# Side-chain replacements in a nanobody modelled against a plant CHCH domain

The starting design was a 119-residue nanobody, modelled against the helices and N-terminal loop of a CHCH domain-containing protein from flowering plants (Mesangiospermae).

Target sequence: MDSTMDVSGEPIPTSSVLMAAAKHIGTRCRGENIAFLKCKKDDPNPEKCLDKGRQVTECVLHLLRDLHQNCSKEMDAYAGCMYYHTNEFELCRKEQQAFEKACPF

Starting nanobody: EVQLQESGGGLVQAGGSLRLSCAASGRTSNLLTMGWFRQAPGKEREFVAEITWSGKYTYYADSVKGRFTISRDNAKNTVYLQMNSLKPEDTAVYYCAAAGLVVLRYDYWGQGTQVTVSS

Predicted starting complex, target first:
Amino acid sequence: MDSTMDVSGEPIPTSSVLMAAAKHIGTRCRGENIAFLKCKKDDPNPEKCLDKGRQVTECVLHLLRDLHQNCSKEMDAYAGCMYYHTNEFELCRKEQQAFEKACPF
Amino acid sequence: EVQLQESGGGLVQAGGSLRLSCAASGRTSNLLTMGWFRQAPGKEREFVAEITWSGKYTYYADSVKGRFTISRDNAKNTVYLQMNSLKPEDTAVYYCAAAGLVVLRYDYWGQGTQVTVSS
Repeated sequence: MDSTMDVSGEPIPTSSVLMAAAKHIGTRCRGENIAFLKCKKDDPNPEKCLDKGRQVTECVLHLLRDLHQNCSKEMDAYAGCMYYHTNEFELCRKEQQAFEKACPF
Repeated sequence: EVQLQESGGGLVQAGGSLRLSCAASGRTSNLLTMGWFRQAPGKEREFVAEITWSGKYTYYADSVKGRFTISRDNAKNTVYLQMNSLKPEDTAVYYCAAAGLVVLRYDYWGQGTQVTVSS
């Protein structure tokens, strides 16, 4: 499975990466998430909200790239800890604190 | 079922400029990003530039940053690569590519257009 290129040349984010960045995603992509949910509430046609959902995806992927550029060591340590412990964040509090200090919300 | 058609390639002297175009047709509403890749003879295909569907985010390989600009015209479903200050090292076949929302992988490819930069 190596005949295609991933978006921006980055691997597809794992659940551990998304869980590690969940607070950042909730803060920095809040507007996009709210716009998507409002569109779904206001319009039952799923095709009408495709653009809003796309904007959420764009924001999340941009945020993850920004975090990798600014605090890759801390993010990799926290996401790696979360991967090893199957997303049990209580076991990764030191890594979480270092990551959040390096890249605030 | 997305089809991509490149145009704008050709021969240009070092220091010159070219603008590549990529028109997308078919089920384009499922796309997340479009971008450009290039492949020189005997080398691996490499990323050049990428733009999101909204146009809000762009990304460039370090080797082209400051010289190339990616843009899009949503009304025409067309993405452009403005290539300035061209160098012989930019000689390659340039491929337009597109990634879908679900898989986040470049699965759609154009046929490629040759760019040759003479010294």

All structures and outcomes below are predictions from a structural model, plausible but untested by experiment. Residues are numbered sequentially along each chain rather than by an antibody scheme.

CDR1 and CDR2 lay along the target helix running through R54, T57, E58, H62 and R65, while binder K56 formed a salt bridge with target E32. CDR3 touched the same helix and, together with framework residues F37 and W109, met the target's loop around M5. Each round altered the best design so far, called the current lead, and was judged against it.

## Round 1. Y106->F

For Y106->F, the predicted verdict on binding was favorable. In CDR3, Y106 had packed against target M5 and D6 and shared a backbone hydrogen bond with M5. Phenylalanine, which lacks the hydroxyl, kept only the M5 packing. Binder F37 also lost M5, and binder E50 its hydrogen bonds to target S8, so the contacts did not explain the gain. This variant became the current lead.

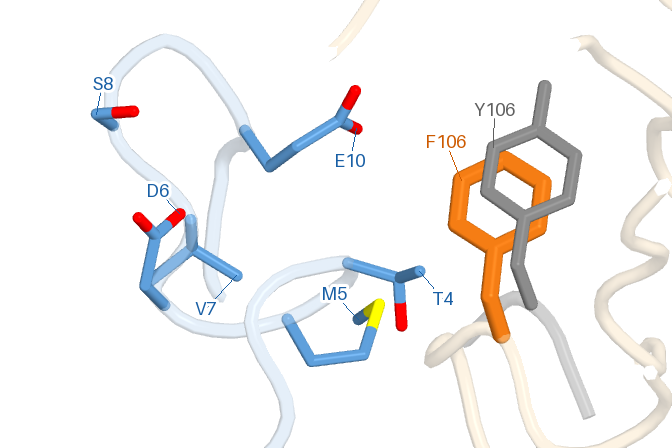
Y106->F near target M5, D6 and V7, with the old side chain gray, the new one orange and target residues blue. Throughout, dashed lines are the polar contacts of just the one model drawn; a bond that most other predictions lack is treated as absent in the text.

## Round 2. T52->F + S54->G

With T52->F + S54->G, predicted binding weakened sharply. Both CDR2 hydroxyls had hydrogen-bonded to target E58. F52 packed against target E10, E58 and L61, while G54 kept only its backbone bond. Trading polar partners of a carboxylate for packing was plausibly costly, though neither replacement could be blamed alone.

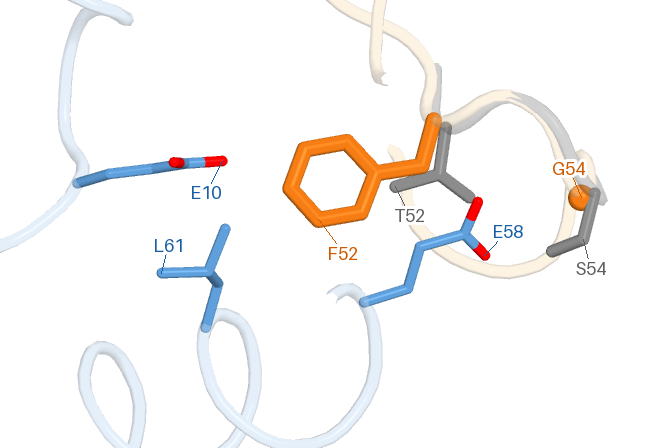
T52->F + S54->G beside target E10, E58 and L61.

## Round 3. N30->R + Y59->W

For modelled binding, N30->R + Y59->W was strongly detrimental. N30 in CDR1 had only grazed target L50 and R54, whereas Y59 in CDR2 had hydrogen-bonded to target H62 and leaned on R65. The variant could not be placed reliably, leaving the cause unresolved.

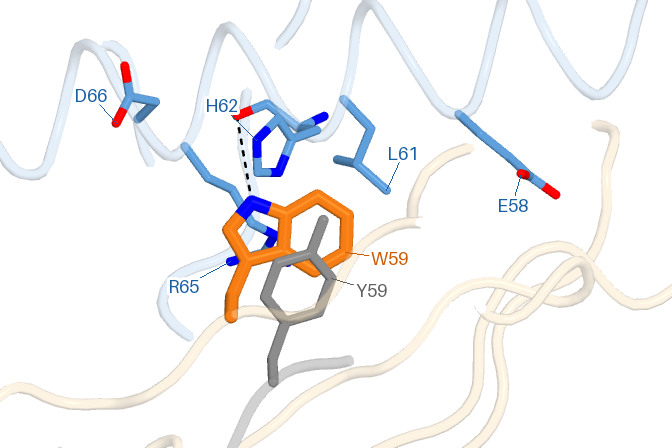
Y59->W near target H62, R65 and D66.

## Round 4. T52->K

T52->K left predicted binding about where it was. Lysine gave up the hydrogen bond to target E58 but still packed there, and formed a salt bridge with target E10. Binder L32, F37 and F47 gained packing against target E58, V7 and S8, respectively. Gains and loss may have offset each other, and the current lead was retained.

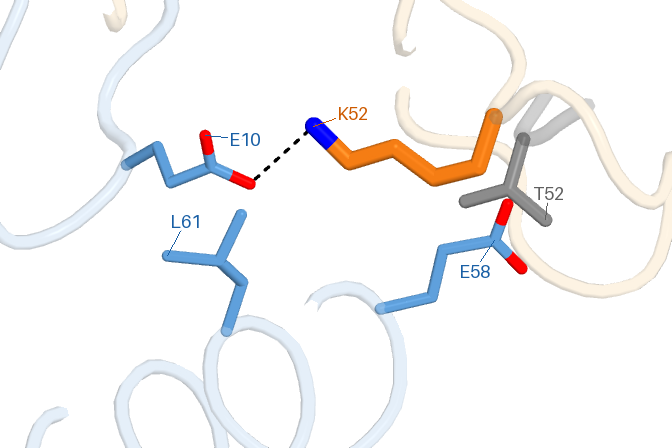
T52->K beside target E10, E58 and L61.

## Round 5. T33->K + R105->Q

T33->K + R105->Q was a predicted gain for binding. In the current lead, neither T33 in CDR1 nor R105 in CDR3 had held a stable contact. K33 now formed salt bridges with target D6 and E10, while Q105 brushed target D6 and I12. Binder F37 and F47 settled against target V7 and S8, and binder E50 regained a hydrogen bond to S8. Charge pairing with the acidic loop was an attractive explanation, although this round did not separate the replacements. Both were carried forward.

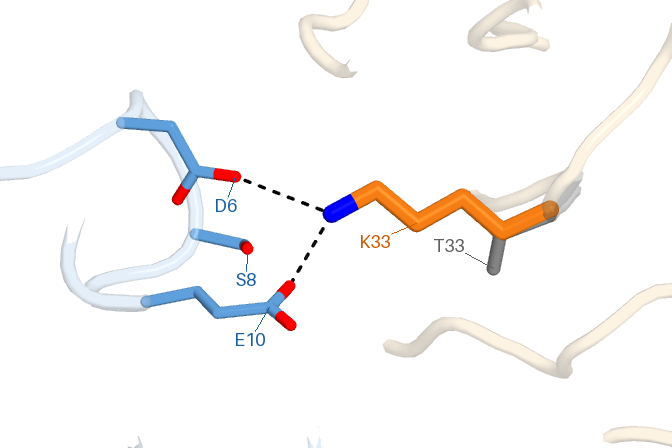
T33->K near target D6, S8 and E10.

## Round 6. L31->F + K33->V

The variant L31->F + K33->V showed a large loss of predicted affinity. In CDR1, L31 had made only marginal contact with target R54, but K33 had paired with target D6 and E10, which valine cannot do. No dependable arrangement emerged, and a contribution from the bulkier F31 could not be excluded.

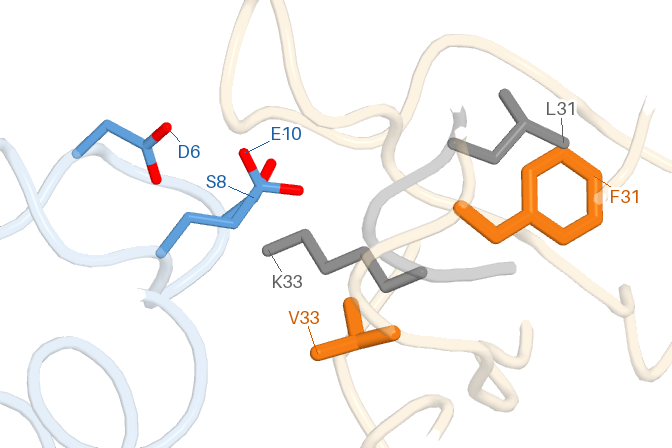
L31->F + K33->V, with target D6, S8 and E10.

## Round 7. S29->Q + S54->V

For S29->Q + S54->V, the computed verdict was strongly unfavorable. The backbone of S29 in CDR1 had hydrogen-bonded to target R54, and S54 had bonded to target E58 through both backbone and hydroxyl. The new complex was too uncertain to read. Losing that hydroxyl, as in round 2, may have mattered, but again it was not the only change.

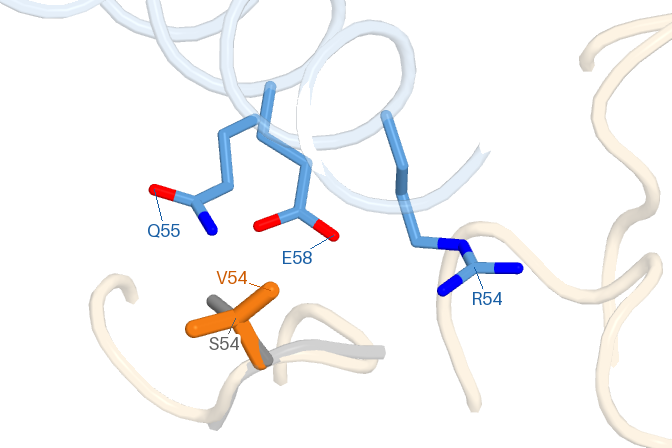
S54->V beside target R54, Q55 and E58.

## Round 8. Q105->G + F106->Y

With Q105->G + F106->Y, modelled binding fell steeply. In the current lead, F106 had packed against target V7 and Q105 had lightly touched the same loop. Neither new residue held a lasting contact. The result agreed with the earlier preference for phenylalanine, although glycine might also have loosened CDR3.

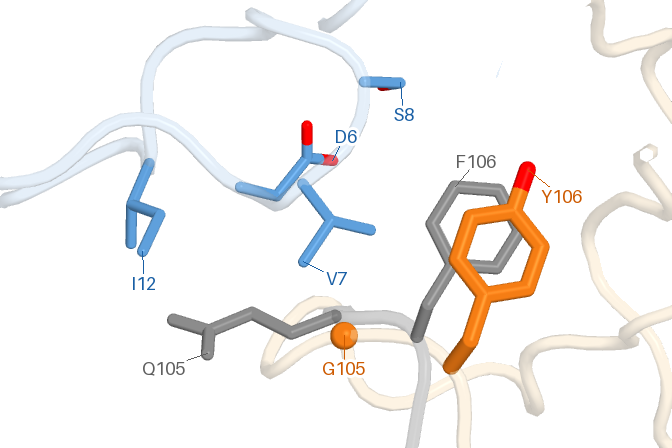
Q105->G + F106->Y near target D6, V7, S8 and I12.

## Round 9. Y59->Q

For predicted binding, Y59->Q was detrimental. Glutamine still packed against target R65, but lost both the hydrogen bond and the packing with target H62. A flexible amide apparently could not substitute for a ring that presented its hydroxyl to the histidine.

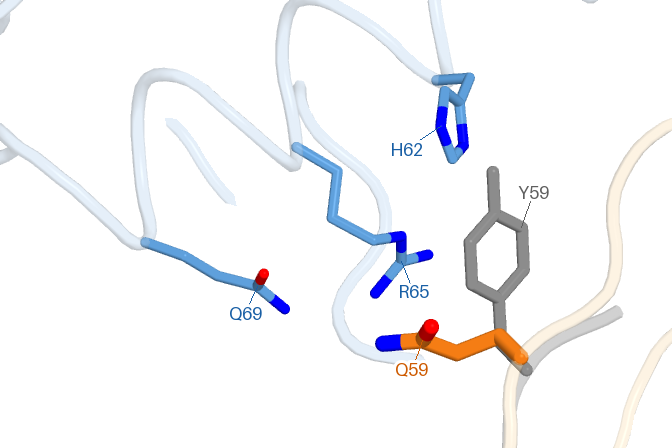
Y59->Q beside target H62, R65 and Q69.

## Round 10. L101->A

L101->A greatly impaired modelled binding. This CDR3 leucine had rested against target R54, whose long side chain offers a nonpolar surface as well as a charge. Alanine made no persistent contact, which suggested that leucine's reach was needed.

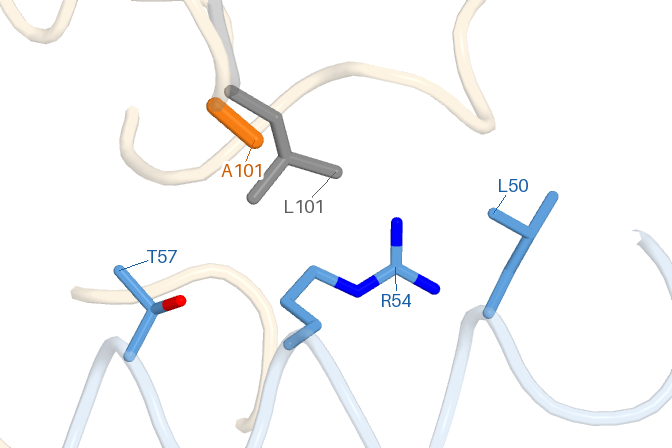
L101->A near target L50, R54 and T57.

## Round 11. T52->D

T52->D was a large predicted loss for binding. In the current lead, T52 had simply packed against target E58. Aspartate kept that contact but brought its own negative charge close to the glutamate, making repulsion the likely cause.

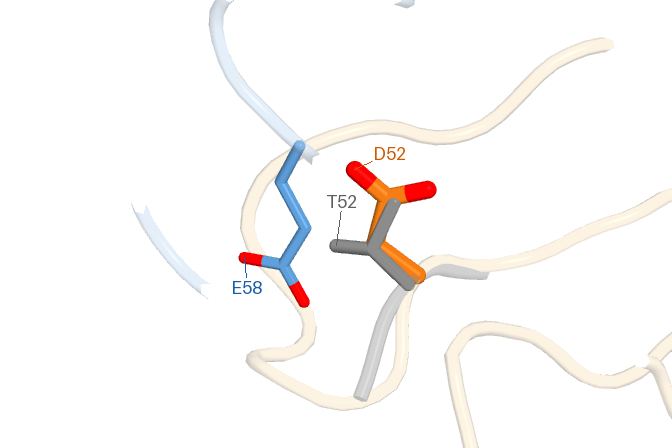
T52->D beside target E58.

## Round 12. K33->N

The variant K33->N lost much of its predicted affinity, and its position on the target became uncertain. Asparagine is polar but shorter and uncharged, so it could not reproduce the salt bridges to target D6 and E10. This single replacement isolated the importance of K33 and, with round 6, pointed to a need for its charge and reach.

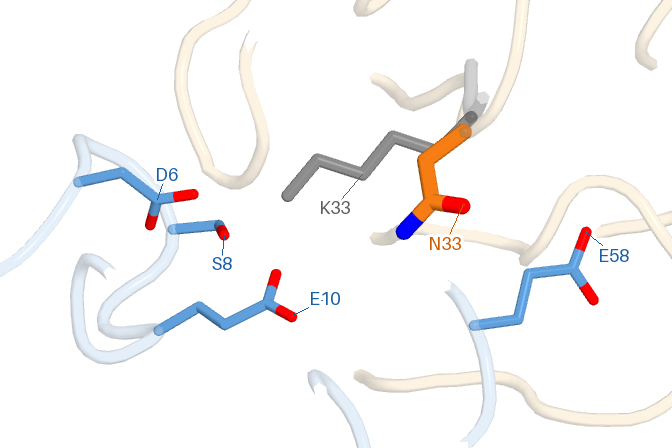
K33->N laid onto the earlier design's pose, with target D6, S8, E10 and E58.

## Round 13. W53->K + Y57->H

For W53->K + Y57->H, the predicted verdict was heavily unfavorable. In CDR2, W53 had packed against target R54, with a backbone hydrogen bond to E58, and Y57 had covered target E58, C59 and H62. The model found no trustworthy placement. Reduced aromatic surface or a lysine near target R54 could have been responsible.

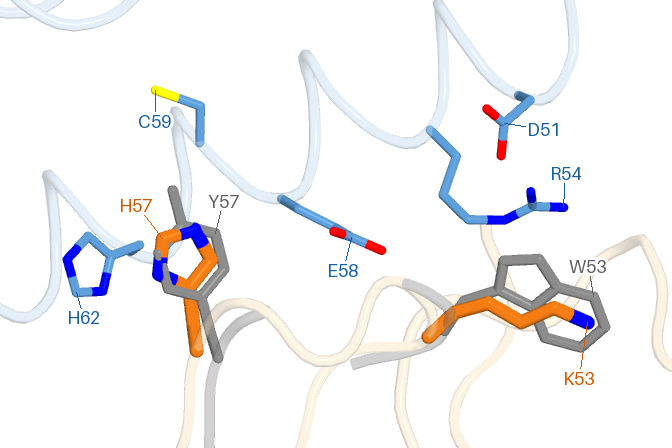
W53->K + Y57->H near target R54, E58, C59 and H62.

## Round 14. L32->Y

With L32->Y, predicted binding weakened markedly. The CDR1 leucine had packed against target T57. Tyrosine kept that contact, extended to target E58 and L61 and hydrogen-bonded to target E10, while binder L104 gained packing against L61. The richer contacts did not account for the loss, although the ring may have crowded the site where binder K33 met E10.

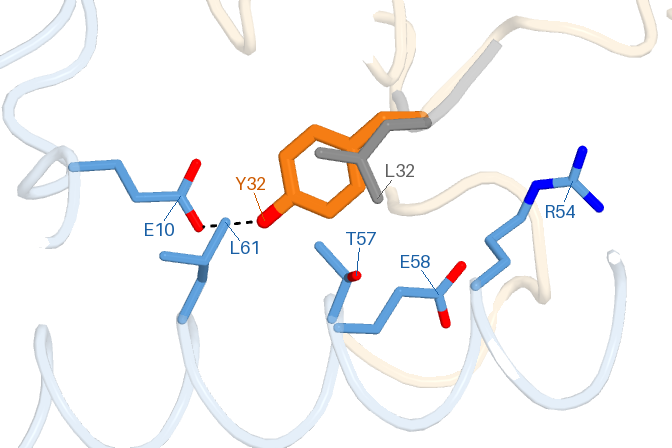
L32->Y among target E10, T57, E58 and L61.

## Round 15. T52->I

For computed binding, T52->I was severely detrimental. Threonine had packed against target E58, whereas the isoleucine variant had no well-defined bound arrangement. Together with the phenylalanine variant, this suggested that a purely nonpolar side chain was ill suited to these acidic surroundings.

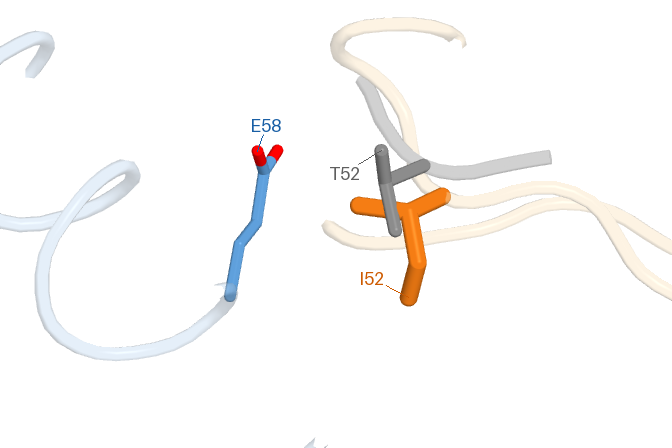
T52->I beside target E58.

## Round 16. Y59->W

Y59->W, now made alone, impaired predicted binding. Tryptophan packed against target H62, R65 and Q69 but lacked tyrosine's hydrogen bond to H62. Glutamine had lost the same bond, so it seemed to matter more than added surface. The steeper fall in round 3 may have reflected N30->R or the different background.

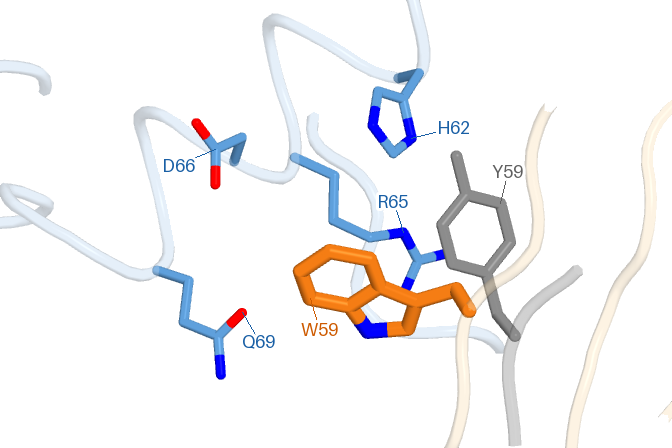
Y59->W beside target H62, R65, D66 and Q69.

## Round 17. Y57->S

Y57->S was a major loss for modelled binding, and the complex could no longer be predicted with confidence. Serine retained a hydroxyl but not the ring that had lain across target E58, C59 and H62. That broad packing therefore appeared to be what the position supplied.

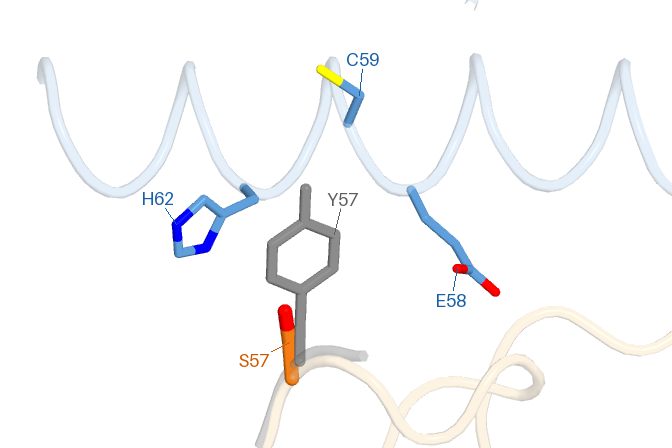
Y57->S near target E58, C59 and H62.

## Round 18. T52->K

The variant T52->K gained predicted affinity. Lysine kept the packing against target E58, added L61 and formed a salt bridge with target E10, despite lying near the like-charged target R65. The same replacement had been neutral in round 4, before T33->K + R105->Q. One possible reason was that threonine now had no hydrogen bond to E58 to give up. This variant became the current lead.

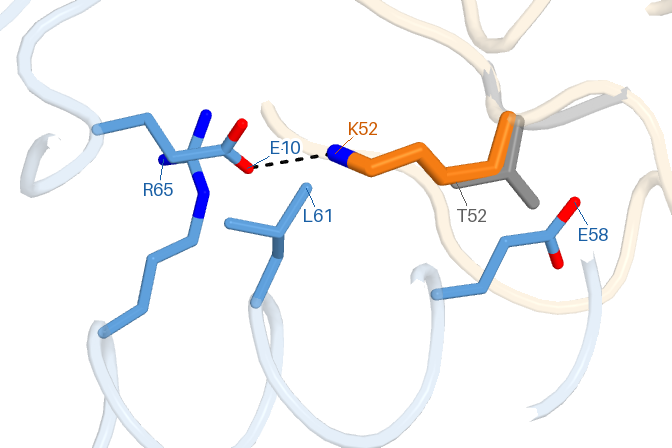
T52->K among target E10, E58, L61 and R65.

## The final design

The best design overall carried T33->K + T52->K + R105->Q + Y106->F. Its interface was modelled with confidence, and its predicted binding was far better than that of the starting nanobody.

Final nanobody: EVQLQESGGGLVQAGGSLRLSCAASGRTSNLLKMGWFRQAPGKEREFVAEIKWSGKYTYYADSVKGRFTISRDNAKNTVYLQMNSLKPEDTAVYYCAAAGLVVLQFDYWGQGTQVTVSS

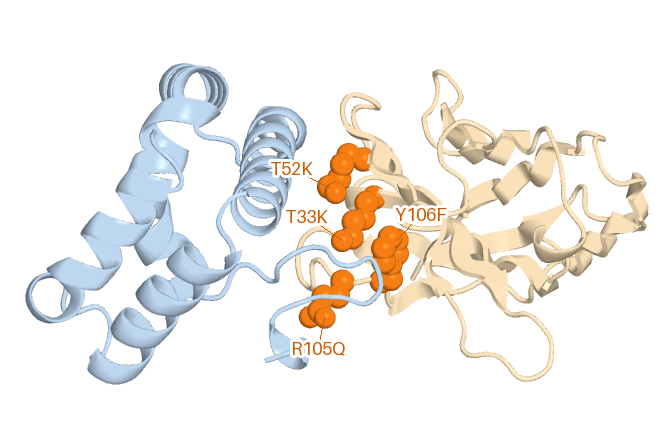
The final complex, with the target pale blue, the binder pale orange and side chains that differ from the start as orange spheres.

## What the target wanted from a binder

At the target's acidic loop, the predictions favored long, positively charged side chains: binder K33 pairing with D6 and E10 and, in that background, binder K52 reaching E10. They also favored phenylalanine over tyrosine at binder position 106, which finally lay against target V7 and S8.

Along the target helix, they favored leucines at binder positions 32 and 101, against T57 and R54, and tyrosines at 57 and 59, the first for broad packing and the second for its hydrogen bond to H62. Binder W53 and S54 also engaged this helix, but were only replaced alongside other residues, so their individual importance remained uncertain.

The predictions disfavored acidic or purely nonpolar residues at binder position 52, removal of the charge at 33, small side chains at 57 and 101, and larger rings at 32 and 59. Additional contacts alone were no guarantee of better modelled binding.